The target is a bacterial PpiC domain-containing protein.

Target sequence: MTMKNEPDHIQVQHILIAFSGSLPGQPVKRNQEQARALAYDLLKQAQEGADFDALVRNYTDDQAPGIYGMSNLGVSPARGEYPRNQMVAAFGDTGFPLEVGQVGIADYDPRTSPYGWHIVKRLK

Starting nanobody, numbered sequentially along the chain: QVQLQESGGGLVQAGGSLRLSCAASGNDITNNLMGWYRQAPGKEREFVAAINWRDSTDYADSVKGRFTISRDNAKNTVYLQMNSLKPEDTAVYYCASFMIDYWGQGTQVTVSS

This is the structural model for those sequences.
């Protein structure tokens, strides 16, 4: 192998921090500036070793525990996995480069992360 | 892979009722934040109803009191009960999960006057 490749399969856990109007069915009151500030605060806490399961339960606008298995582009999904190209793009773009145990963040972007910020931890 | 299959549409007279179903396959996706959207010809897709993982619901103002979203996790299925239908409800209806970039064929609802 002459170059480092992304893994074929990963498992991530994430916190979604939405903002007012970005998620139907959630009465989120924070605006975009407040969402960004909260997301980066949670990223810092997670990188400093805070209990990620607890952060998800307390803050996520998705679901707890927020764990998703993914298969990379061109890889047949294992049972229970989502193909990377079926997920919101920011999810795979953040998750596949992470090392196991590493925490990263996907910034809000109307095209690639339309619901807000994702704090992403690679579990496997 | 995850797939969402909408069904239950059809032709109904104004004032009538329909129940739409969204069956998920591949994963237990209906535990997540799920929603119904609709699109009439020449218009943008619009939000109709959502149900979150704690069973809290939200509705577009135009359908409040007439439509009810629900789910049955044992069947991996989300429902939209549509009562007191109006011609303005005519559209293709889609279900969606907000974490998955996937839109099925939808199911056509046509409400005649």
């Amino acid at each position: 192998m002459t170059m480092k490749n992304e893994p074929d399969h990963i498992q991530v856990q994430h916190i979604l921090i939405a903002f007012s109007g970005s998620l139907p069915g959630q009465p989120v009151k924070r605006n975009q500036e407040q969402a960004r500030a909260l997301a980066y605060d949670l990223l810092k806490q997670a990188q400093e070793g805070a209990d990620f399961d607890a952060l998800v339960r307390n803050y996520t606008d998705d679901q707890a525990p927020g764990i998703y298995g993914m298969s990379n582009l061109g890889v047949s999904p294992a049972r229970g996995e989502y193909p990377r190209n079926q997920m919101v793009a920011a999810f795979g773009d953040t998750g596949f480069p992470l090392e196991v145990g590493q925490v990263g963040i996907a910034d809000y972007d109307p095209r690639t992360s339309p619901y807000g910020w994702h704090i992403v931890k690679r579990l496997k | 892979q995850v797939q969402l299959q909408e069904s239950g549409g059809g032709l109904v007279q104004a004032g009538g009722s329909l129940r739409l179903s969204c069956a998920a396959s591949g994963n237990d996706i209906t535990n997540n934040l799920m929603g119904w959207y609709r699109q009439a010809p020449g218009k943008e897709r619009e939000f109709v109803a959502a149900i979150n993982w704690r069973d809290s619901t939200d509705y577009a103002d135009s359908v409040k009191g007439r439509f009810t979203i629900s789910r049955d996790n044992a069947k991996n299925t989300v429902y939209l009960q549509m009562n007191s239908l109006k011609p303005e409800d005519t559209a293709v209806y889609y279900c969606a999960s907000f974490m998955i970039d996937y839109w099925g064929q939808g199911t056509q609802v046509t409400v005649s006057s």

Every structure here is computed, and every verdict on binding is a prediction from the modeled interface, not a measurement.

Trial 1 makes the swap N32L in CDR1, and predicted binding is unchanged. The asparagine hydrogen-bonds to the target's Q63, while leucine only grazes target Y68 and Y82. That bond appears dispensable, and the starting design remains the running best.

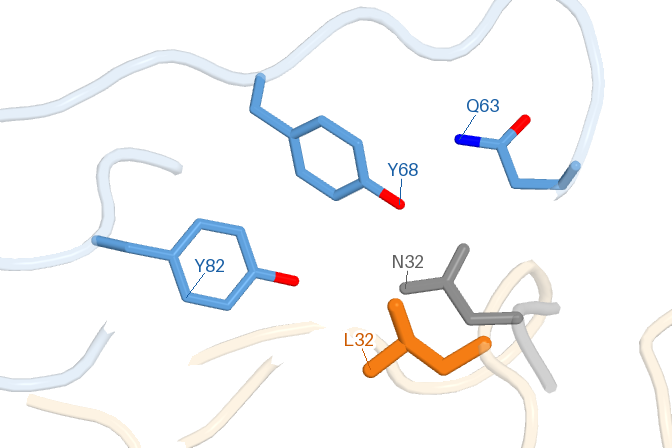
Binder swap N32L near Q63, Y68 and Y82, with the old side chain in gray, the new one in orange and target residues in blue. Here and below, any dashes link polar atoms that lie close in one sampled model; the discussion ignores those that don't recur across predictions.

In trial 2, I100S in CDR3 is predicted to be tolerated. Isoleucine rests against the target's Y82 and Q86, and the smaller serine touches Y82 and M87. The binder's N-terminus loses contacts while CDR2 gains some with target P24 and Q26, which may even things out.

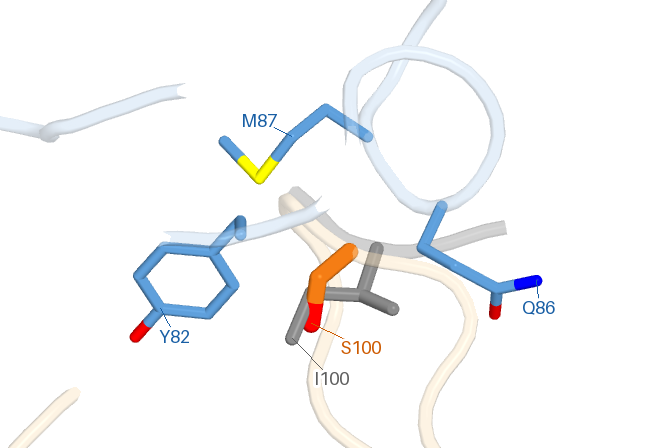
I100S beside the target's Y82, Q86 and M87.

Trial 3 tries L33V in CDR1, leaving predicted binding unchanged. Leucine meets the target's L23, but the shorter valine only brushes nearby residues. A new hydrogen bond from binder N52 to target Q26 may help compensate.

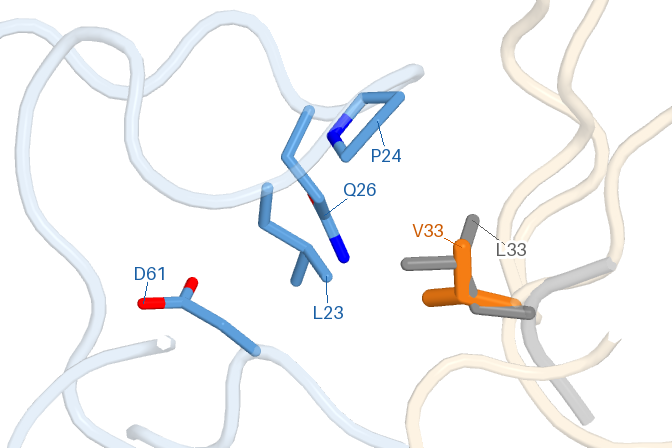
L33V with target residues L23, P24, Q26 and D61.

N32R, in trial 4, is predicted to be tolerated. Arginine gives up the hydrogen bond to target Q63 but still lies against it, and is long enough to hydrogen-bond to target Y68. Trading one polar partner for another brings no evident gain.

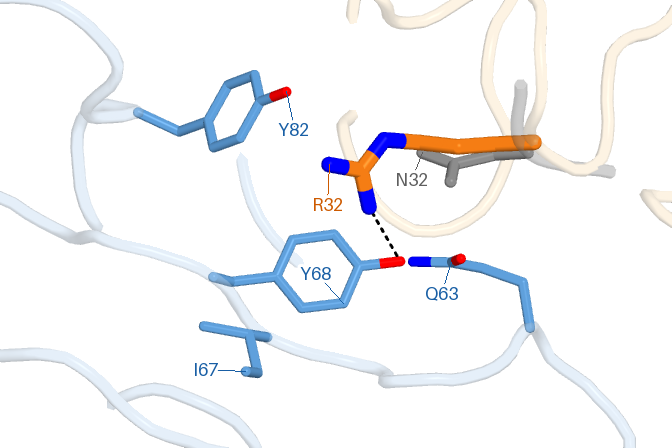
N32R among the target's Q63, I67, Y68 and Y82.

Predicted binding is unchanged by N32Y in trial 5. Tyrosine leaves target Q63 and leans on Y68. In the starting design, then, position 32 seems to accept very different side chains.

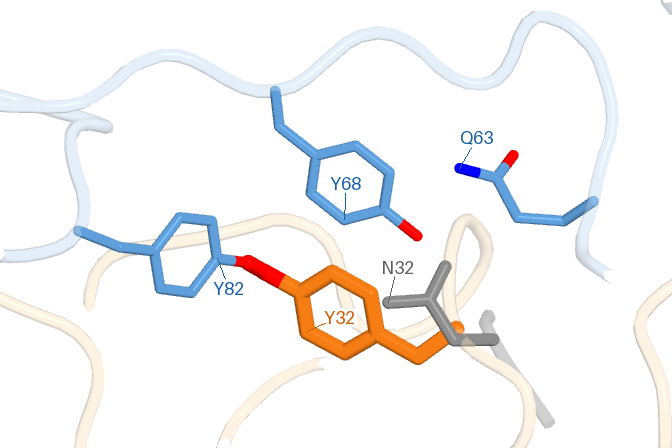
N32Y near target Q63, Y68 and Y82.

Trial 6 brings R54K in CDR2, which is predicted to be tolerated. The arginine hardly reaches the target's R57, and lysine finds no lasting partner. Little is likely at stake when a charge-preserving swap sits at the rim.

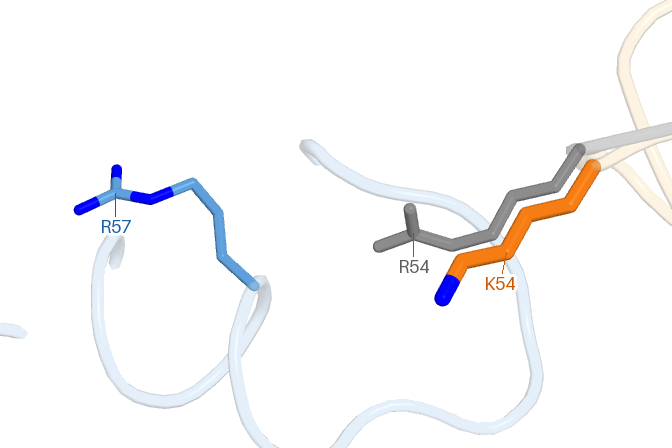
R54K and the target's R57.

Trial 7 combines A50S+D101E, and predicted binding is unchanged. In CDR2, serine adds hydrogen bonds to target Q26 and the backbone of G25, where alanine made only glancing contact. In CDR3, glutamate keeps the aspartate's backbone-to-backbone bond with target Q86 and reaches V88. The added contacts yield no net benefit.

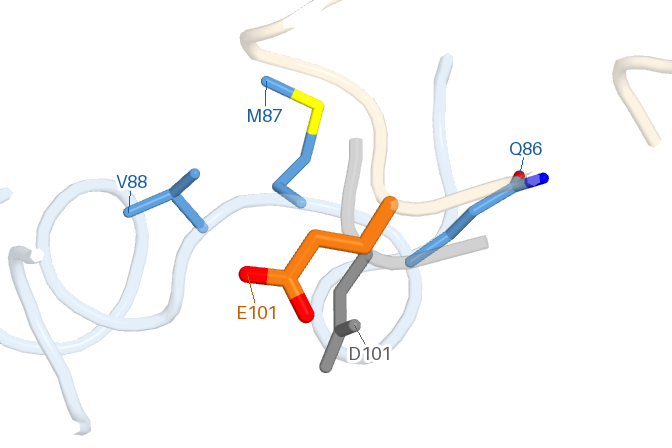
D101E beside target Q86, M87 and V88.

In trial 8, I100D is predicted to be severely damaging. The isoleucine's contacts with target Y82 and Q86 give way to a complex that cannot be modeled with confidence. Since serine is tolerated here, the likely problem is the charge, which is costly to shield from water beside an aromatic ring.

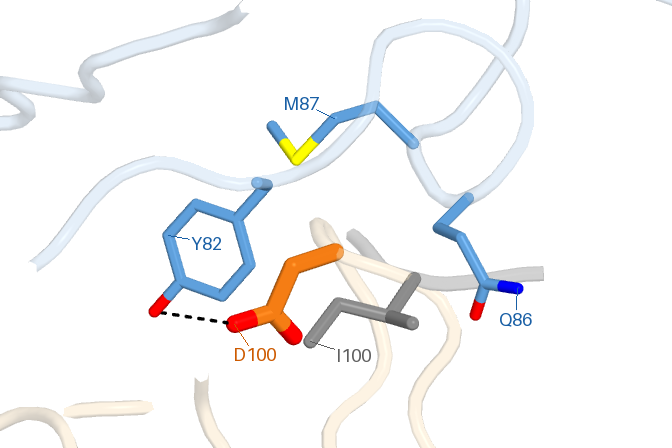
I100D with the target's Y82, Q86 and M87.

Trial 9 pairs F98Y+D101L in CDR3, and predicted binding is unchanged. Tyrosine keeps the phenylalanine's contacts with target L23, P24 and Y115, adding hydrogen bonds to the P24 backbone and, through its own backbone, to Y115. Leucine 101 settles against target Q86, M87 and V88. Despite the fuller interface, the starting design is still the running best.

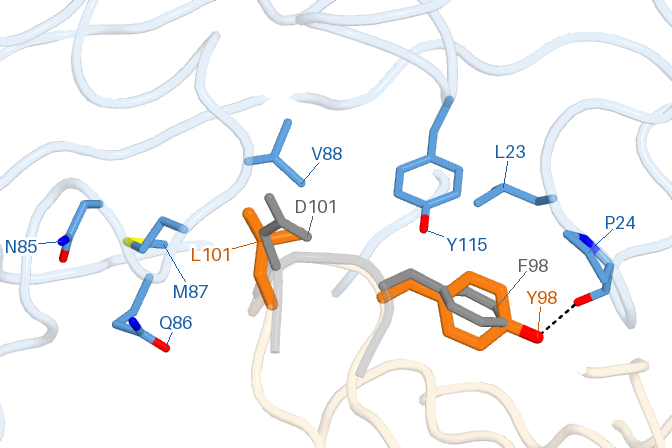
F98Y+D101L with target L23, P24, N85, Q86, M87, V88 and Y115.

Trial 10 tests D101L alone, and predicted binding is improved. The backbone bond to target Q86 survives, and leucine adds side-chain contact with Q86, M87 and V88 that aspartate lacked. A nonpolar side chain plausibly suits this methionine and valine patch better than a charge does. The result also suggests that F98Y cancels the benefit in trial 9. D101L is carried forward in the new running best.

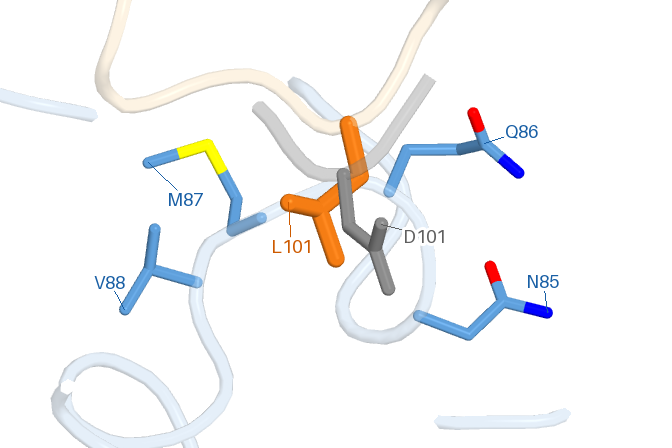
D101L against the target's N85, Q86, M87 and V88.

With N32I+D58Y in trial 11, predicted binding is reduced. Isoleucine touches target Q63 without hydrogen-bonding to it. In CDR2, tyrosine spreads over target G25, Q26 and P27, where aspartate touched only G25. Binder L33 also loses target L23. Either swap could be responsible, and neither is kept.

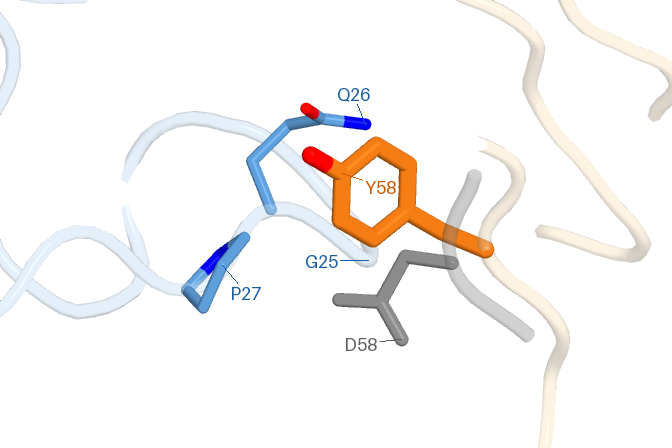
D58Y along the target's G25, Q26 and P27.

Trial 12 makes the swap D58N, which is predicted to be advantageous. Asparagine keeps the contact with target G25 and hydrogen-bonds to its backbone, a bond the aspartate lacks in the running best. The amide is similar in size but neutral, and can both donate and accept hydrogen bonds, which probably suits this loop. Binder V2 also regains a backbone bond to target Q86. D58N joins D101L in the running best.

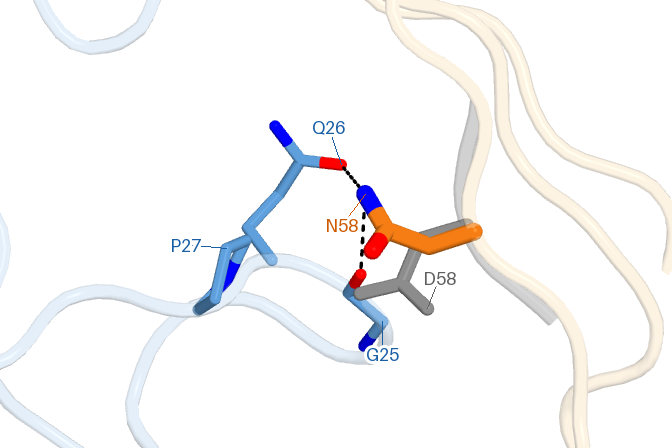
D58N next to target G25, Q26 and P27.

In trial 13, N31R+N58D is predicted to be damaging. The CDR1 asparagine only skims target Q63, and arginine has no stable contact at all. Returning to aspartate at 58 removes the bond to the target's G25 backbone. Undoing the previous gain could explain the drop, though arginine may contribute.

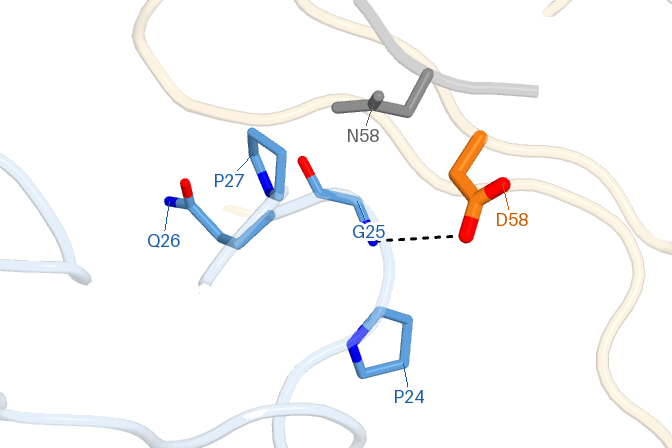
N58D with the target's P24, G25, Q26 and P27.

Trial 14 introduces N32L+F98L, and predicted binding is greatly improved. Leucine 32 exchanges the hydrogen bond to target Q63 for close contact with Q63 and Y68. Leucine 98 keeps target P24 and Y115 but releases L23 and the backbone bond to Y115. Binder M99 now reaches target L16, and binder N58 bonds to Q26 instead of G25.

The smaller residue at 98 may let CDR3 seat better. However, F98L is never tested alone, and N32L was neutral only in a different background, so the credit belongs to the pair. Both swaps enter the running best.

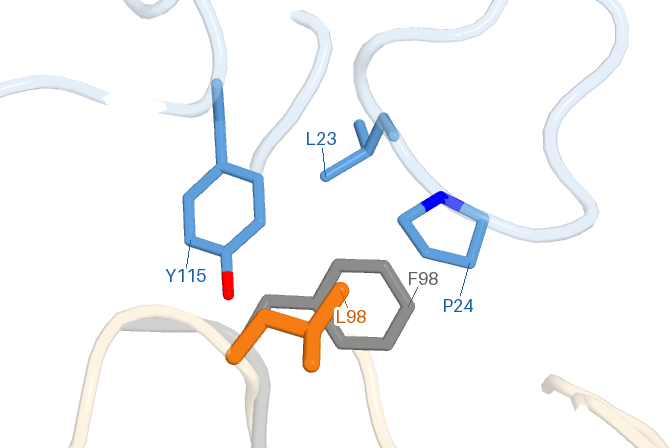
F98L beside target L23, P24 and Y115.

N58V, in trial 15, is predicted to be strongly damaging. Valine touches the target's G25, but its side chain cannot replace the hydrogen bond to Q26. The effect seems to spread to CDR3, where binder L98 slides from target P24 to L23 and binder M99 loses L16.

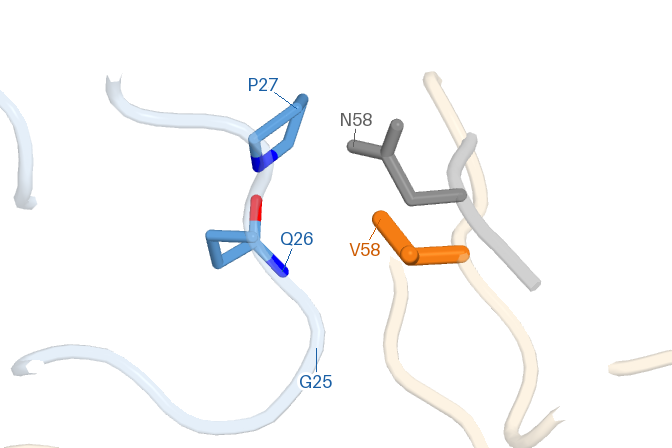
N58V near the target's G25, Q26 and P27.

Trial 16 tries N58F, and predicted binding is reduced, though less than with valine. The ring lies against target Q26 and P27 but forfeits the hydrogen bond, and binder M99 loses target L16 and D62. The broader contact may partly make up for the missing polar group.

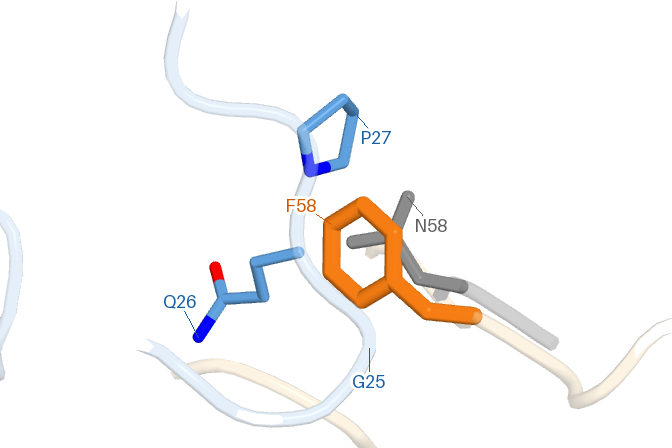
N58F over target G25, Q26 and P27.

Predicted binding is sharply reduced by I100V in trial 17. Valine, one carbon smaller, keeps target Y82 but trades Q86 for M87. Serine made the same trade harmlessly in the starting design, so these contacts do not explain the loss. The position may have become more demanding as its neighbors changed.

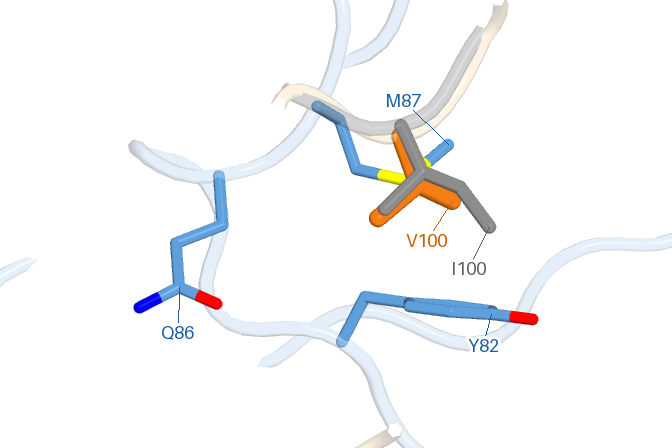
I100V with target Y82, Q86 and M87.

Trial 18 combines N31S+L32K, which is predicted to be highly damaging. Serine loses the asparagine's faint contacts with target Q63, A64 and P65. Lysine touches target Q63 and Y68 just as leucine does, but binder M99 loses L16 and D62. The new charge might disturb this arrangement, although arginine was tolerated at 32 earlier and the serine's role cannot be separated.

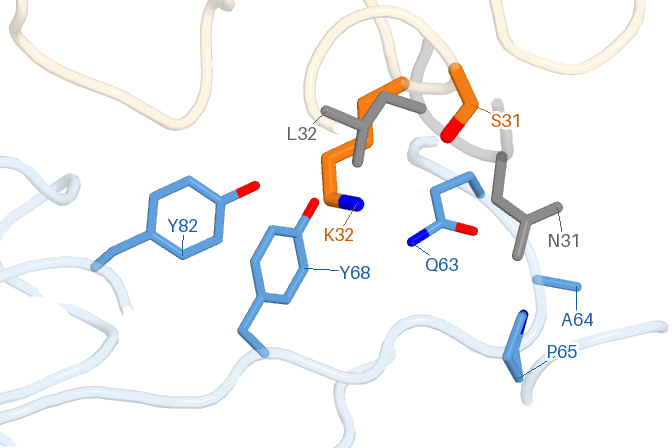
N31S+L32K near the target's Q63, A64, P65, Y68 and Y82.

In trial 19, L101V leaves predicted binding greatly reduced. Valine keeps the backbone bond to target Q86 and touches the same Q86, M87 and V88. The visible differences lie next door: binder L98 shifts from target P24 to L23, and binder M99 exchanges L16 and D62 for H14. The shorter, beta-branched side chain may seat the whole loop differently.

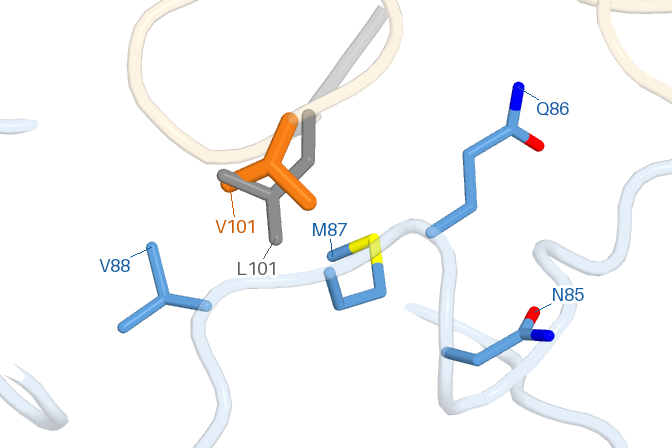
L101V beside target N85, Q86, M87 and V88.

The best design overall is the one from trial 14, carrying N32L+D58N+F98L+D101L. Its modeled interface is confident, and predicted binding is greatly improved over the start.

Final sequence: QVQLQESGGGLVQAGGSLRLSCAASGNDITNLLMGWYRQAPGKEREFVAAINWRDSTNYADSVKGRFTISRDNAKNTVYLQMNSLKPEDTAVYYCASLMILYWGQGTQVTVSS

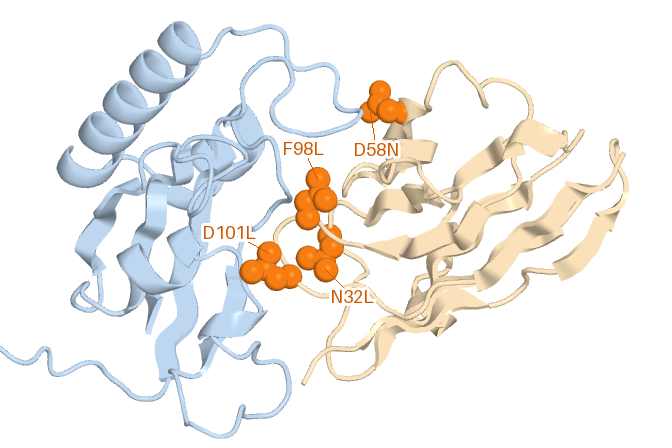
The final complex, with the target in pale blue, the binder in pale orange and side chains that differ from the start as orange spheres.

For this target, the predictions favor a nonpolar CDR3 secured by backbone hydrogen bonds, from binder 99 to target V88 and from binder 101 to target Q86. Binder M99, never itself swapped, sits centrally among target L16, D62, Y68, F91 and Y115. Beside it, the preferred side chains are isoleucine at 100, against target Y82 and Q86, and leucine at 101, covering target Q86, M87 and V88. Leucines at 32 and 98, facing the target's Q63 and Y68 and its P24 and Y115 respectively, are favored as a pair. At binder 58, the predictions prefer a neutral asparagine that can hydrogen-bond to the target loop around G25 and Q26.

They argue against aspartate at 100, against trimming 100 or 101 to valine, and against aspartate, valine or phenylalanine at 58. Extra hydrogen bonds alone do not reliably improve predicted binding, and a position that looks forgiving in an early design may be less so once the residues around it change.